Side-chain changes in a minibinder against MraZ

The target was the bacterial transcriptional regulator MraZ: MLFVGTHEHSLDEKGRVVLPAKFRSRFSAEAFISPAANCIAIYTPEAFAEMVSRLQVQVQDGSVEPKVLRRLAASSDEQRIDSQGRLSIPQRLRDFASLENEALLCGAITHIEIWNPDDWEGMAEDLDRSLADTFWQGGGI

The starting binder was: SEQGERDLRRFLRLVRRDRRARRRLRYNIFVIRRDPEFAAFSGEQKLEVYLEMAKDALERLAQ

Folding the sequences together gives this model.
């Protein structure tokens, strides 16, 4: 089962976001929340452990510096998913991703990404060309 | 598979006709392209992801 799809949502006054039912069904009681490139990543505990294990291998083989792993561990947060399917995003992570009241939740296969819509919109024009290259011949816009 | 590719083309024609569906698909393509695990998927595994993305993008057209 993979995380796929795009959902537009809002954060409430306490910085909580409702996980769409499609995504929520993959979680039990808890999620891990980590910073990523210009966004926030949300992992199941199992997916987080797998990601950390892969990173540890990369540190051991020298392709990643050990401080990257330490920074990830220090910057990540474990949060419970409440009875309404909401996940609290710490203020420091909301600040990191420039999240205020609007959020895009996008499936990224093994995890969910949360984006400020404005940051994504700044990149959107490149993606029309990518759709044409990925799916169409001669039909690009 | 050949059937999967035909299905994808059918769904994508519908996506191209709706601005919101195109936007939703574009968000997901952007996110997926940056995922190293997706890069390692077989062509058939990628096709399955693309089909699911296209269906998700169309999911709310009737709303």
């Amino acid at each position: 089962m993979l995380f796929v799809g795009t959902h537009e949502h809002s954060l409430d006054e306490k910085g909580r976001v409702v996980l769409p039912a499609k995504f929520r069904s993959r979680f039990s009681a808890e999620a891990f929340i980590s910073p990523a490139a210009n966004c926030i990543a949300i992992y199941t505990p199992e997916a987080f452990a797998e990601m950390v294990s892969r990173l540890q291998v990369q540190v051991q083989d020298g392709s990643v510096e050990p401080k990257v792993l330490r920074r990830l561990a220090a910057s990540s947060d474990e949060q419970r998913i409440d009875s309404q399917g909401r996940l609290s995003i710490p203020q420091r992570l909301r600040d990191f991703a420039s999240l205020e009241n609007e959020a895009l939740l996008c499936g990224a296969i093994t995890h969910i990404e949360i984006w400020n819509p404005d940051d994504w919109e700044g990149m959107a024009e490149d993606l029309d060309r990518s759709l044409a290259d990925t799916f169409w011949q001669g039909g690009g816009i | 598979s050949e059937q999967g590719e035909r299905d994808l083309r059918r769904f994508l024609r519908l996506v191209r006709r709706d601005r919101r569906a195109r936007r939703r698909l574009r968000y997901n393509i952007f996110v997926i392209r940056r995922d190293p695990e997706f890069a390692a998927f077989s062509g058939e595994q990628k096709l399955e992801v693309y089909l699911e993305m296209a269906k998700d993008a169309l999911e709310r057209l009737a709303q």

All structures and binding effects here were computed rather than measured, and may be mistaken.

The first design gave the binder glutamine in place of Leu8 and phenylalanine in place of Arg60, and the modelled interaction got weaker. Neither it nor its parent sequence, the best so far, had a reliable placement on the target, so contacts offered no explanation.

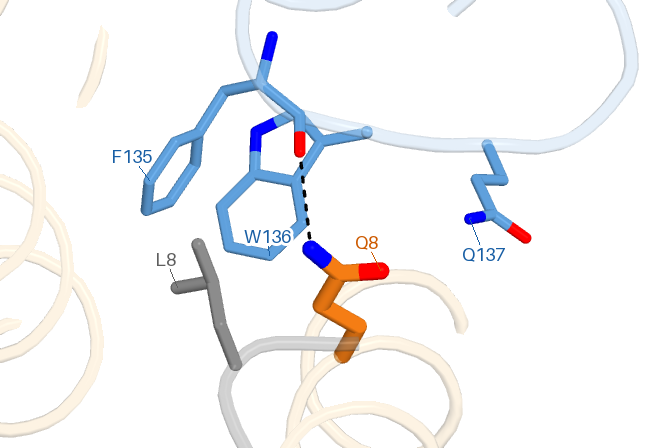
Glutamine in place of Leu8, with the old side chain gray, the new one orange, and target Phe135, Trp136 and Gln137 blue. Here and below, any dashes link polar atoms that lie close in one sampled model; only those that persist from model to model count as bonds in the text.

Tryptophan in place of Asp35, in a loop, and alanine in place of Glu52, in helix 4, made binding less likely by the model. The binder's position remained uncertain, and both changes were dropped.

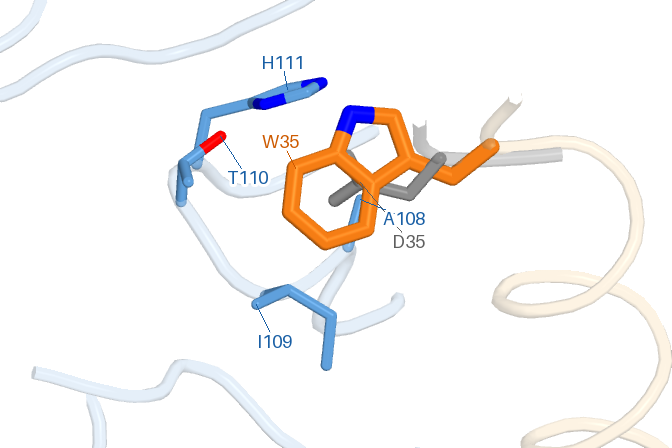
Tryptophan in place of Asp35, with target Ala108 through His111.

With arginine in place of Tyr27, the modelled interaction weakened. Helix 2 had exchanged an aromatic ring for a positive charge, but no dependable structure showed why that mattered.

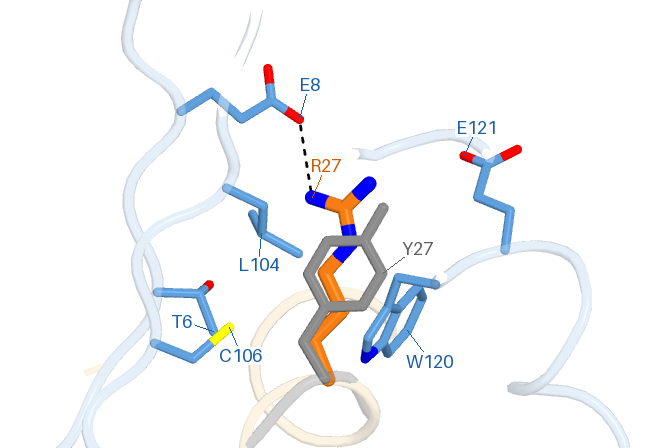
Arginine in place of Tyr27, with target Thr6, Cys106 and Trp120.

Lysine in place of Ile32 lowered the predicted likelihood of binding. It charged a hydrophobic position in helix 2, again without trustworthy contacts to interpret.

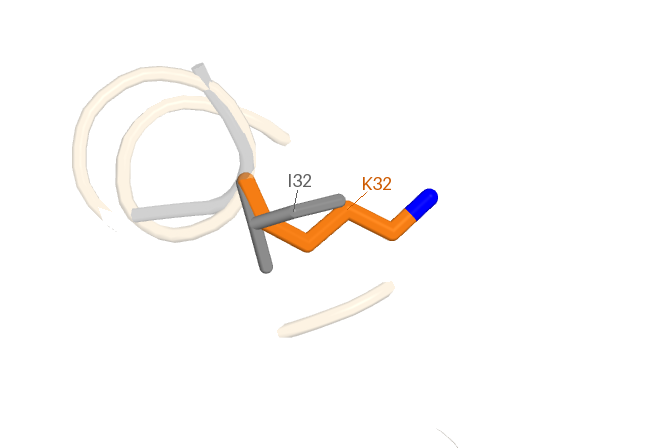
Lysine in place of Ile32, with the old binder overlaid on the new pose and no target residue near enough to draw.

Methionine in place of Phe38, in helix 3, gave a weaker modelled interaction. Trading the ring for a flexible chain left the placement unresolved, and the starting binder remained the parent sequence.

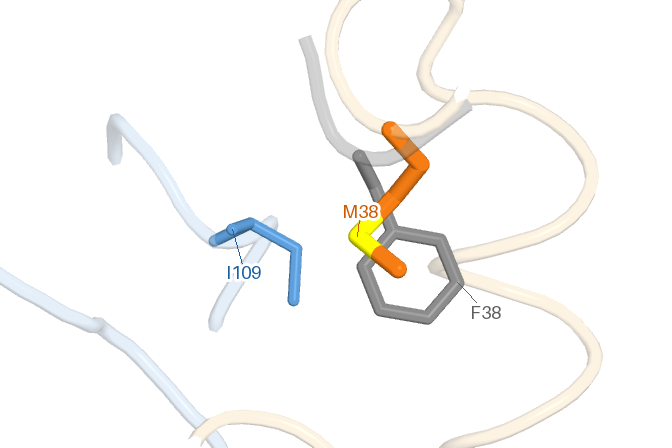
Methionine in place of Phe38, with target Ile109.

Asparagine in place of Asp35 and methionine in place of Phe41 made the modelled interaction far stronger. The binder now had a defined position, with Asn35 hydrogen-bonding to the target's Ala108 backbone and Thr110, and Met41 resting against target Ile109. An amide can donate a hydrogen bond to a backbone carbonyl, which a carboxylate cannot. That may have helped, though the two loop changes were not separated. Both entered the parent sequence.

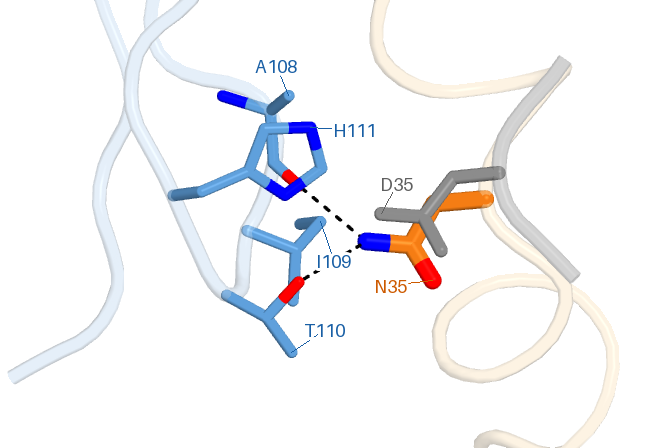
Asparagine in place of Asp35, with target Ala108 through His111.

With tyrosine in place of Ile32 and tryptophan in place of Arg34, predicted binding became far less likely. In the parent sequence, Ile32 had touched target Val4 and Ile109, while Arg34 had formed a salt bridge with target Glu113 and lain against Trp115. The new design had no reliable placement, perhaps through crowding, the lost charge, or both.

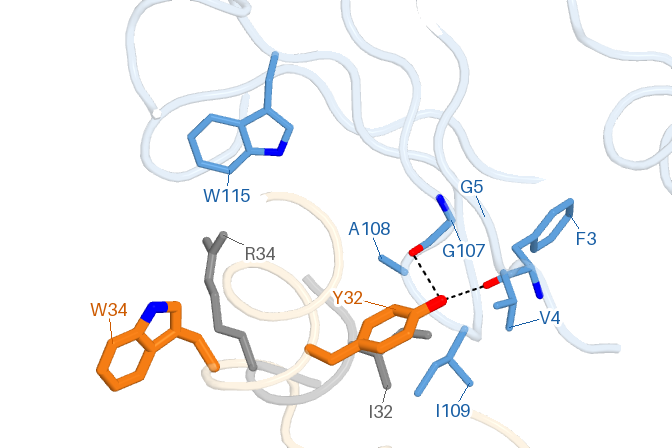
Tyrosine in place of Ile32 and tryptophan in place of Arg34, with target Val4, Ile109 and Trp115.

Glutamine in place of Ala40 and valine in place of Met53 strengthened the modelled interaction, and both were kept. Position 40, in helix 3, had no steady contact either way, and position 53, in helix 4, stayed against target Val4. Elsewhere, binder Leu25 gained target Phe135 and Trp136, and binder Arg34 bonded to the target's Ala37 backbone, although binder Glu52 lost its salt bridge to target Lys22. The benefit may therefore have been indirect.

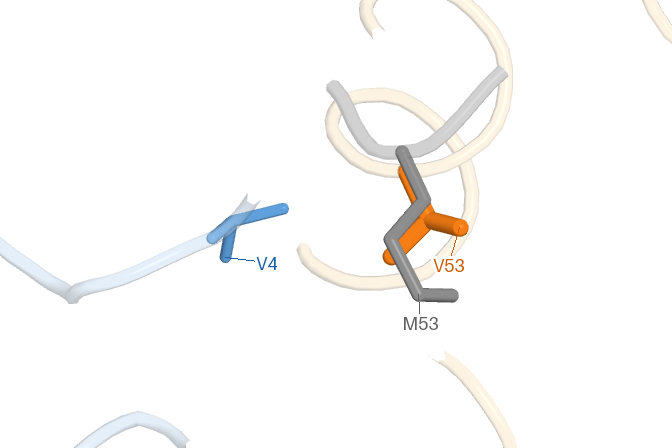
Valine in place of Met53, with target Val4.

Alanine in place of Ile32 left the design less likely to bind, by the model. Alanine still reached target Ile109, but binder Leu25 lost target Phe135. A lone methyl group probably filled the space less well.

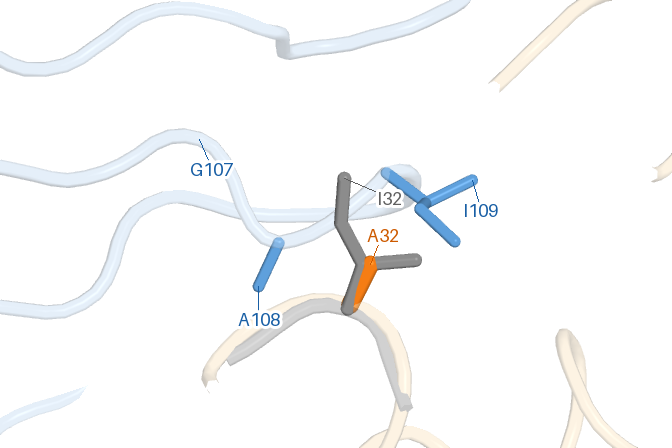
Alanine in place of Ile32, with target Gly107, Ala108 and Ile109.

Leucine in place of Ile32 made the modelled interaction far weaker. Where isoleucine had nestled against target Ile109, its isomer left the whole placement uncertain. This suggested that branching mattered as well as hydrophobicity, and Ile32 stayed.

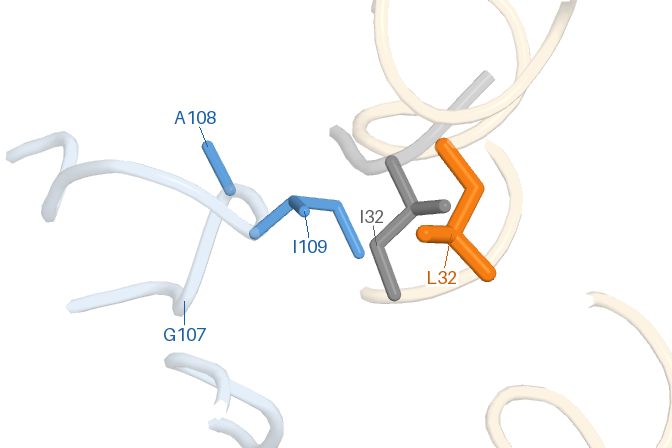
Leucine in place of Ile32, with target Gly107, Ala108 and Ile109.

With lysine in place of Arg60, the modelled interaction was essentially unchanged. Arginine had grazed target His7, whereas lysine hydrogen-bonded to the target's Thr6 backbone. Binder Arg24 and Tyr27 each lost a contact with that threonine, possibly offsetting the gain. The parent sequence kept arginine.

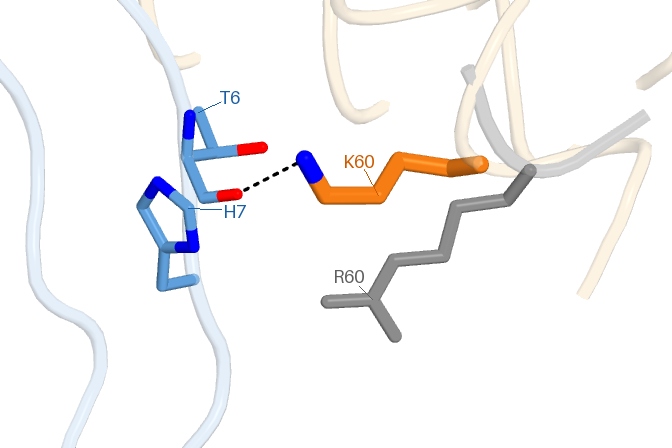
Lysine in place of Arg60, with target Thr6 and His7.

Phenylalanine in place of Asn28 and aspartate in place of Asn35 made binding far less likely by the model. Asn28 had hydrogen-bonded to the target backbone at Gly5 and Gly107, and Asn35 to target Ala108 and Thr110. Without the two amides the binder could not be placed reliably, but this design alone could not assign the blame.

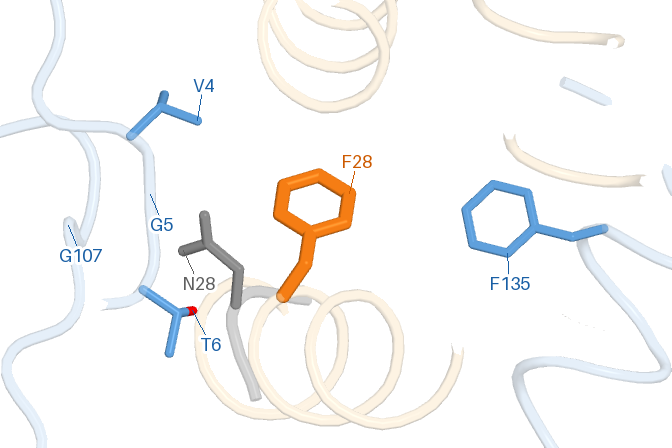
Phenylalanine in place of Asn28, overlaid on the earlier pose, with target Val4, Gly5 and Gly107.

Leucine in place of Arg24, in helix 2, greatly weakened the modelled interaction. Arginine had lain against target Thr6 and bonded to it through the binder's backbone, while leucine only brushed it. Binder Leu8, Asn28 and Val31 also lost contacts, suggesting a disturbance beyond the changed site.

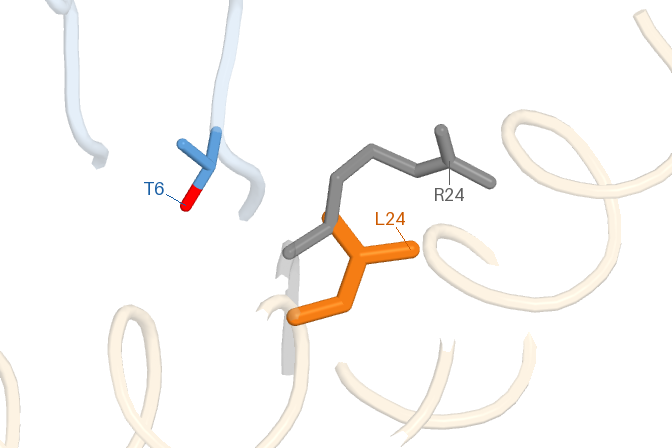
Leucine in place of Arg24, with target Thr6.

On its own, phenylalanine in place of Asn28 made the modelled interaction stronger, and it joined the parent sequence. The amide's hydrogen bonds gave way to hydrophobic contact with target Val4. The binder shifted, and its Tyr27 now bonded to the target's Gly5 backbone, perhaps compensating. The earlier paired loss thus probably came from Asp35, alone or in combination.

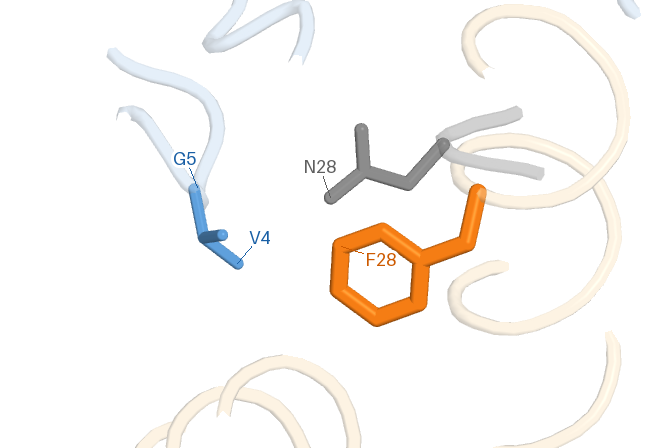
Phenylalanine in place of Asn28, with the old binder overlaid on the new pose beside target Val4 and Gly5.

Valine in place of Arg60 left predicted binding about as likely as before, and was not kept. Arginine's hydrogen bonds to target Thr6 disappeared, and valine found no lasting partner. Those bonds, near the binder's end, apparently contributed little.

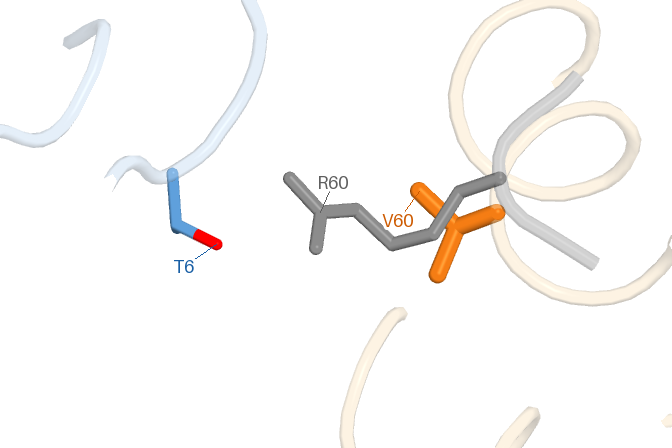
Valine in place of Arg60, with target Thr6.

With threonine in place of Arg17 and glutamate in place of Asp56, the modelled interaction got weaker. Position 17, in helix 1, had no steady contact before or after. Glu56 still touched target Val4 and added Gly5, but lacked aspartate's salt bridge to target Lys22. The longer chain may have misplaced the charge, though its effect was not isolated.

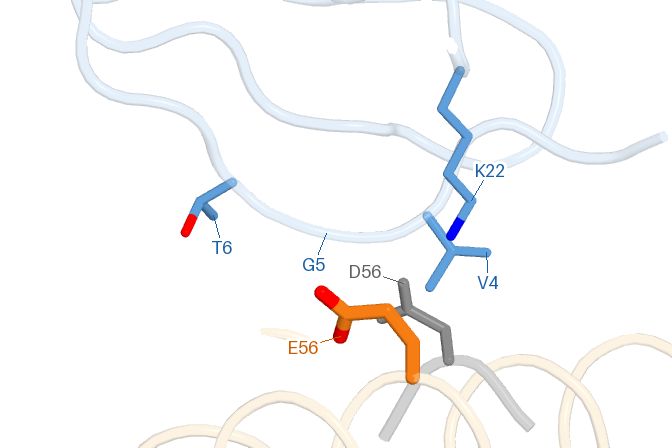
Glutamate in place of Asp56, with target Val4, Gly5 and Lys22.

Tyrosine in place of Glu48 and serine in place of Val49, both in helix 4, gave a much weaker modelled interaction. Tyrosine met target Leu2 more fully than glutamate had, but serine lost valine's contact with it, keeping only target Ile109. Binder Tyr27 also lost its bonds to the target backbone. A small polar residue plausibly suited this hydrophobic patch poorly, but either change could have been responsible.

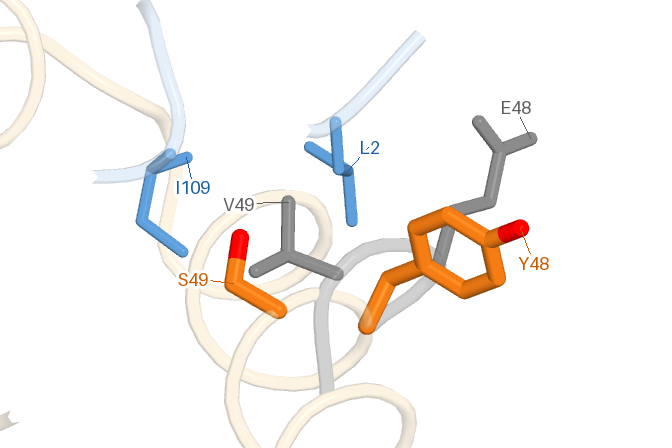
Tyrosine in place of Glu48 and serine in place of Val49, with target Leu2 and Ile109.

Glutamate in place of Arg23, in helix 2, and alanine in place of Glu37, in helix 3, made binding more likely by the model, and both were kept. Their respective salt bridges to target Glu121 and Arg54 vanished. Binder Ala37 still touched target Thr110, and binder Leu8 regained target Ile141. These contacts did not readily explain the improvement.

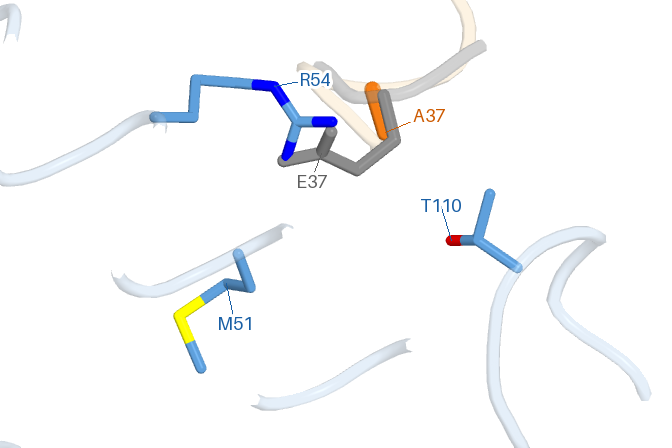
Alanine in place of Glu37, with target Met51, Arg54 and Thr110.

That design was the best overall, with a far stronger modelled interaction than the start: SEQGERDLRRFLRLVRRDRRARERLRYFIFVIRRNPAFAQMSGEQKLEVYLEVAKDALERLAQ

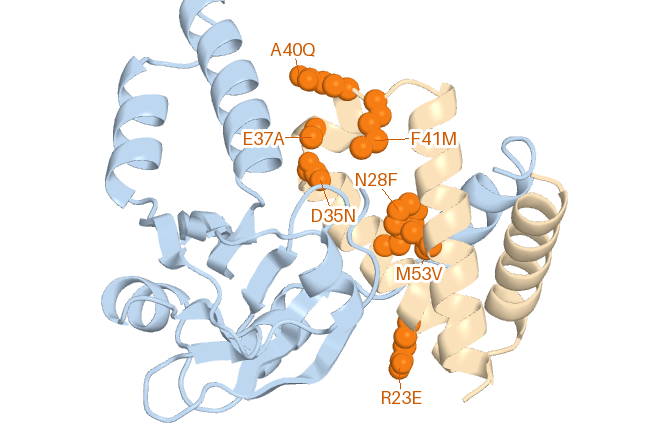
The final complex, with the target pale blue, the binder pale orange, and side chains that differ from the start as orange spheres.

The predictions favored an interface carried by binder helix 2. It had aromatic Tyr27 bonding to the target backbone at Gly5 and Gly107, hydrophobic Phe28 and Ile32 against target Ile109, and positive Arg34 paired with target Glu113. Binder Phe30, never varied, lay against target Trp115, Trp120 and Met123. Beyond that helix, the model preferred a neutral amide at binder position 35, and designs retaining hydrophobic Val49 beside target Leu2 and short, acidic Asp56 beside target Lys22.

The predictions disfavored every replacement tried for binder Ile32, as well as leucine at binder position 24 and arginine at 27. Position 60 tolerated lysine or valine, and some salt bridges proved dispensable, suggesting that close hydrophobic fit and hydrogen bonds to the target backbone around Gly107 and Ala108 mattered most to modelled binding.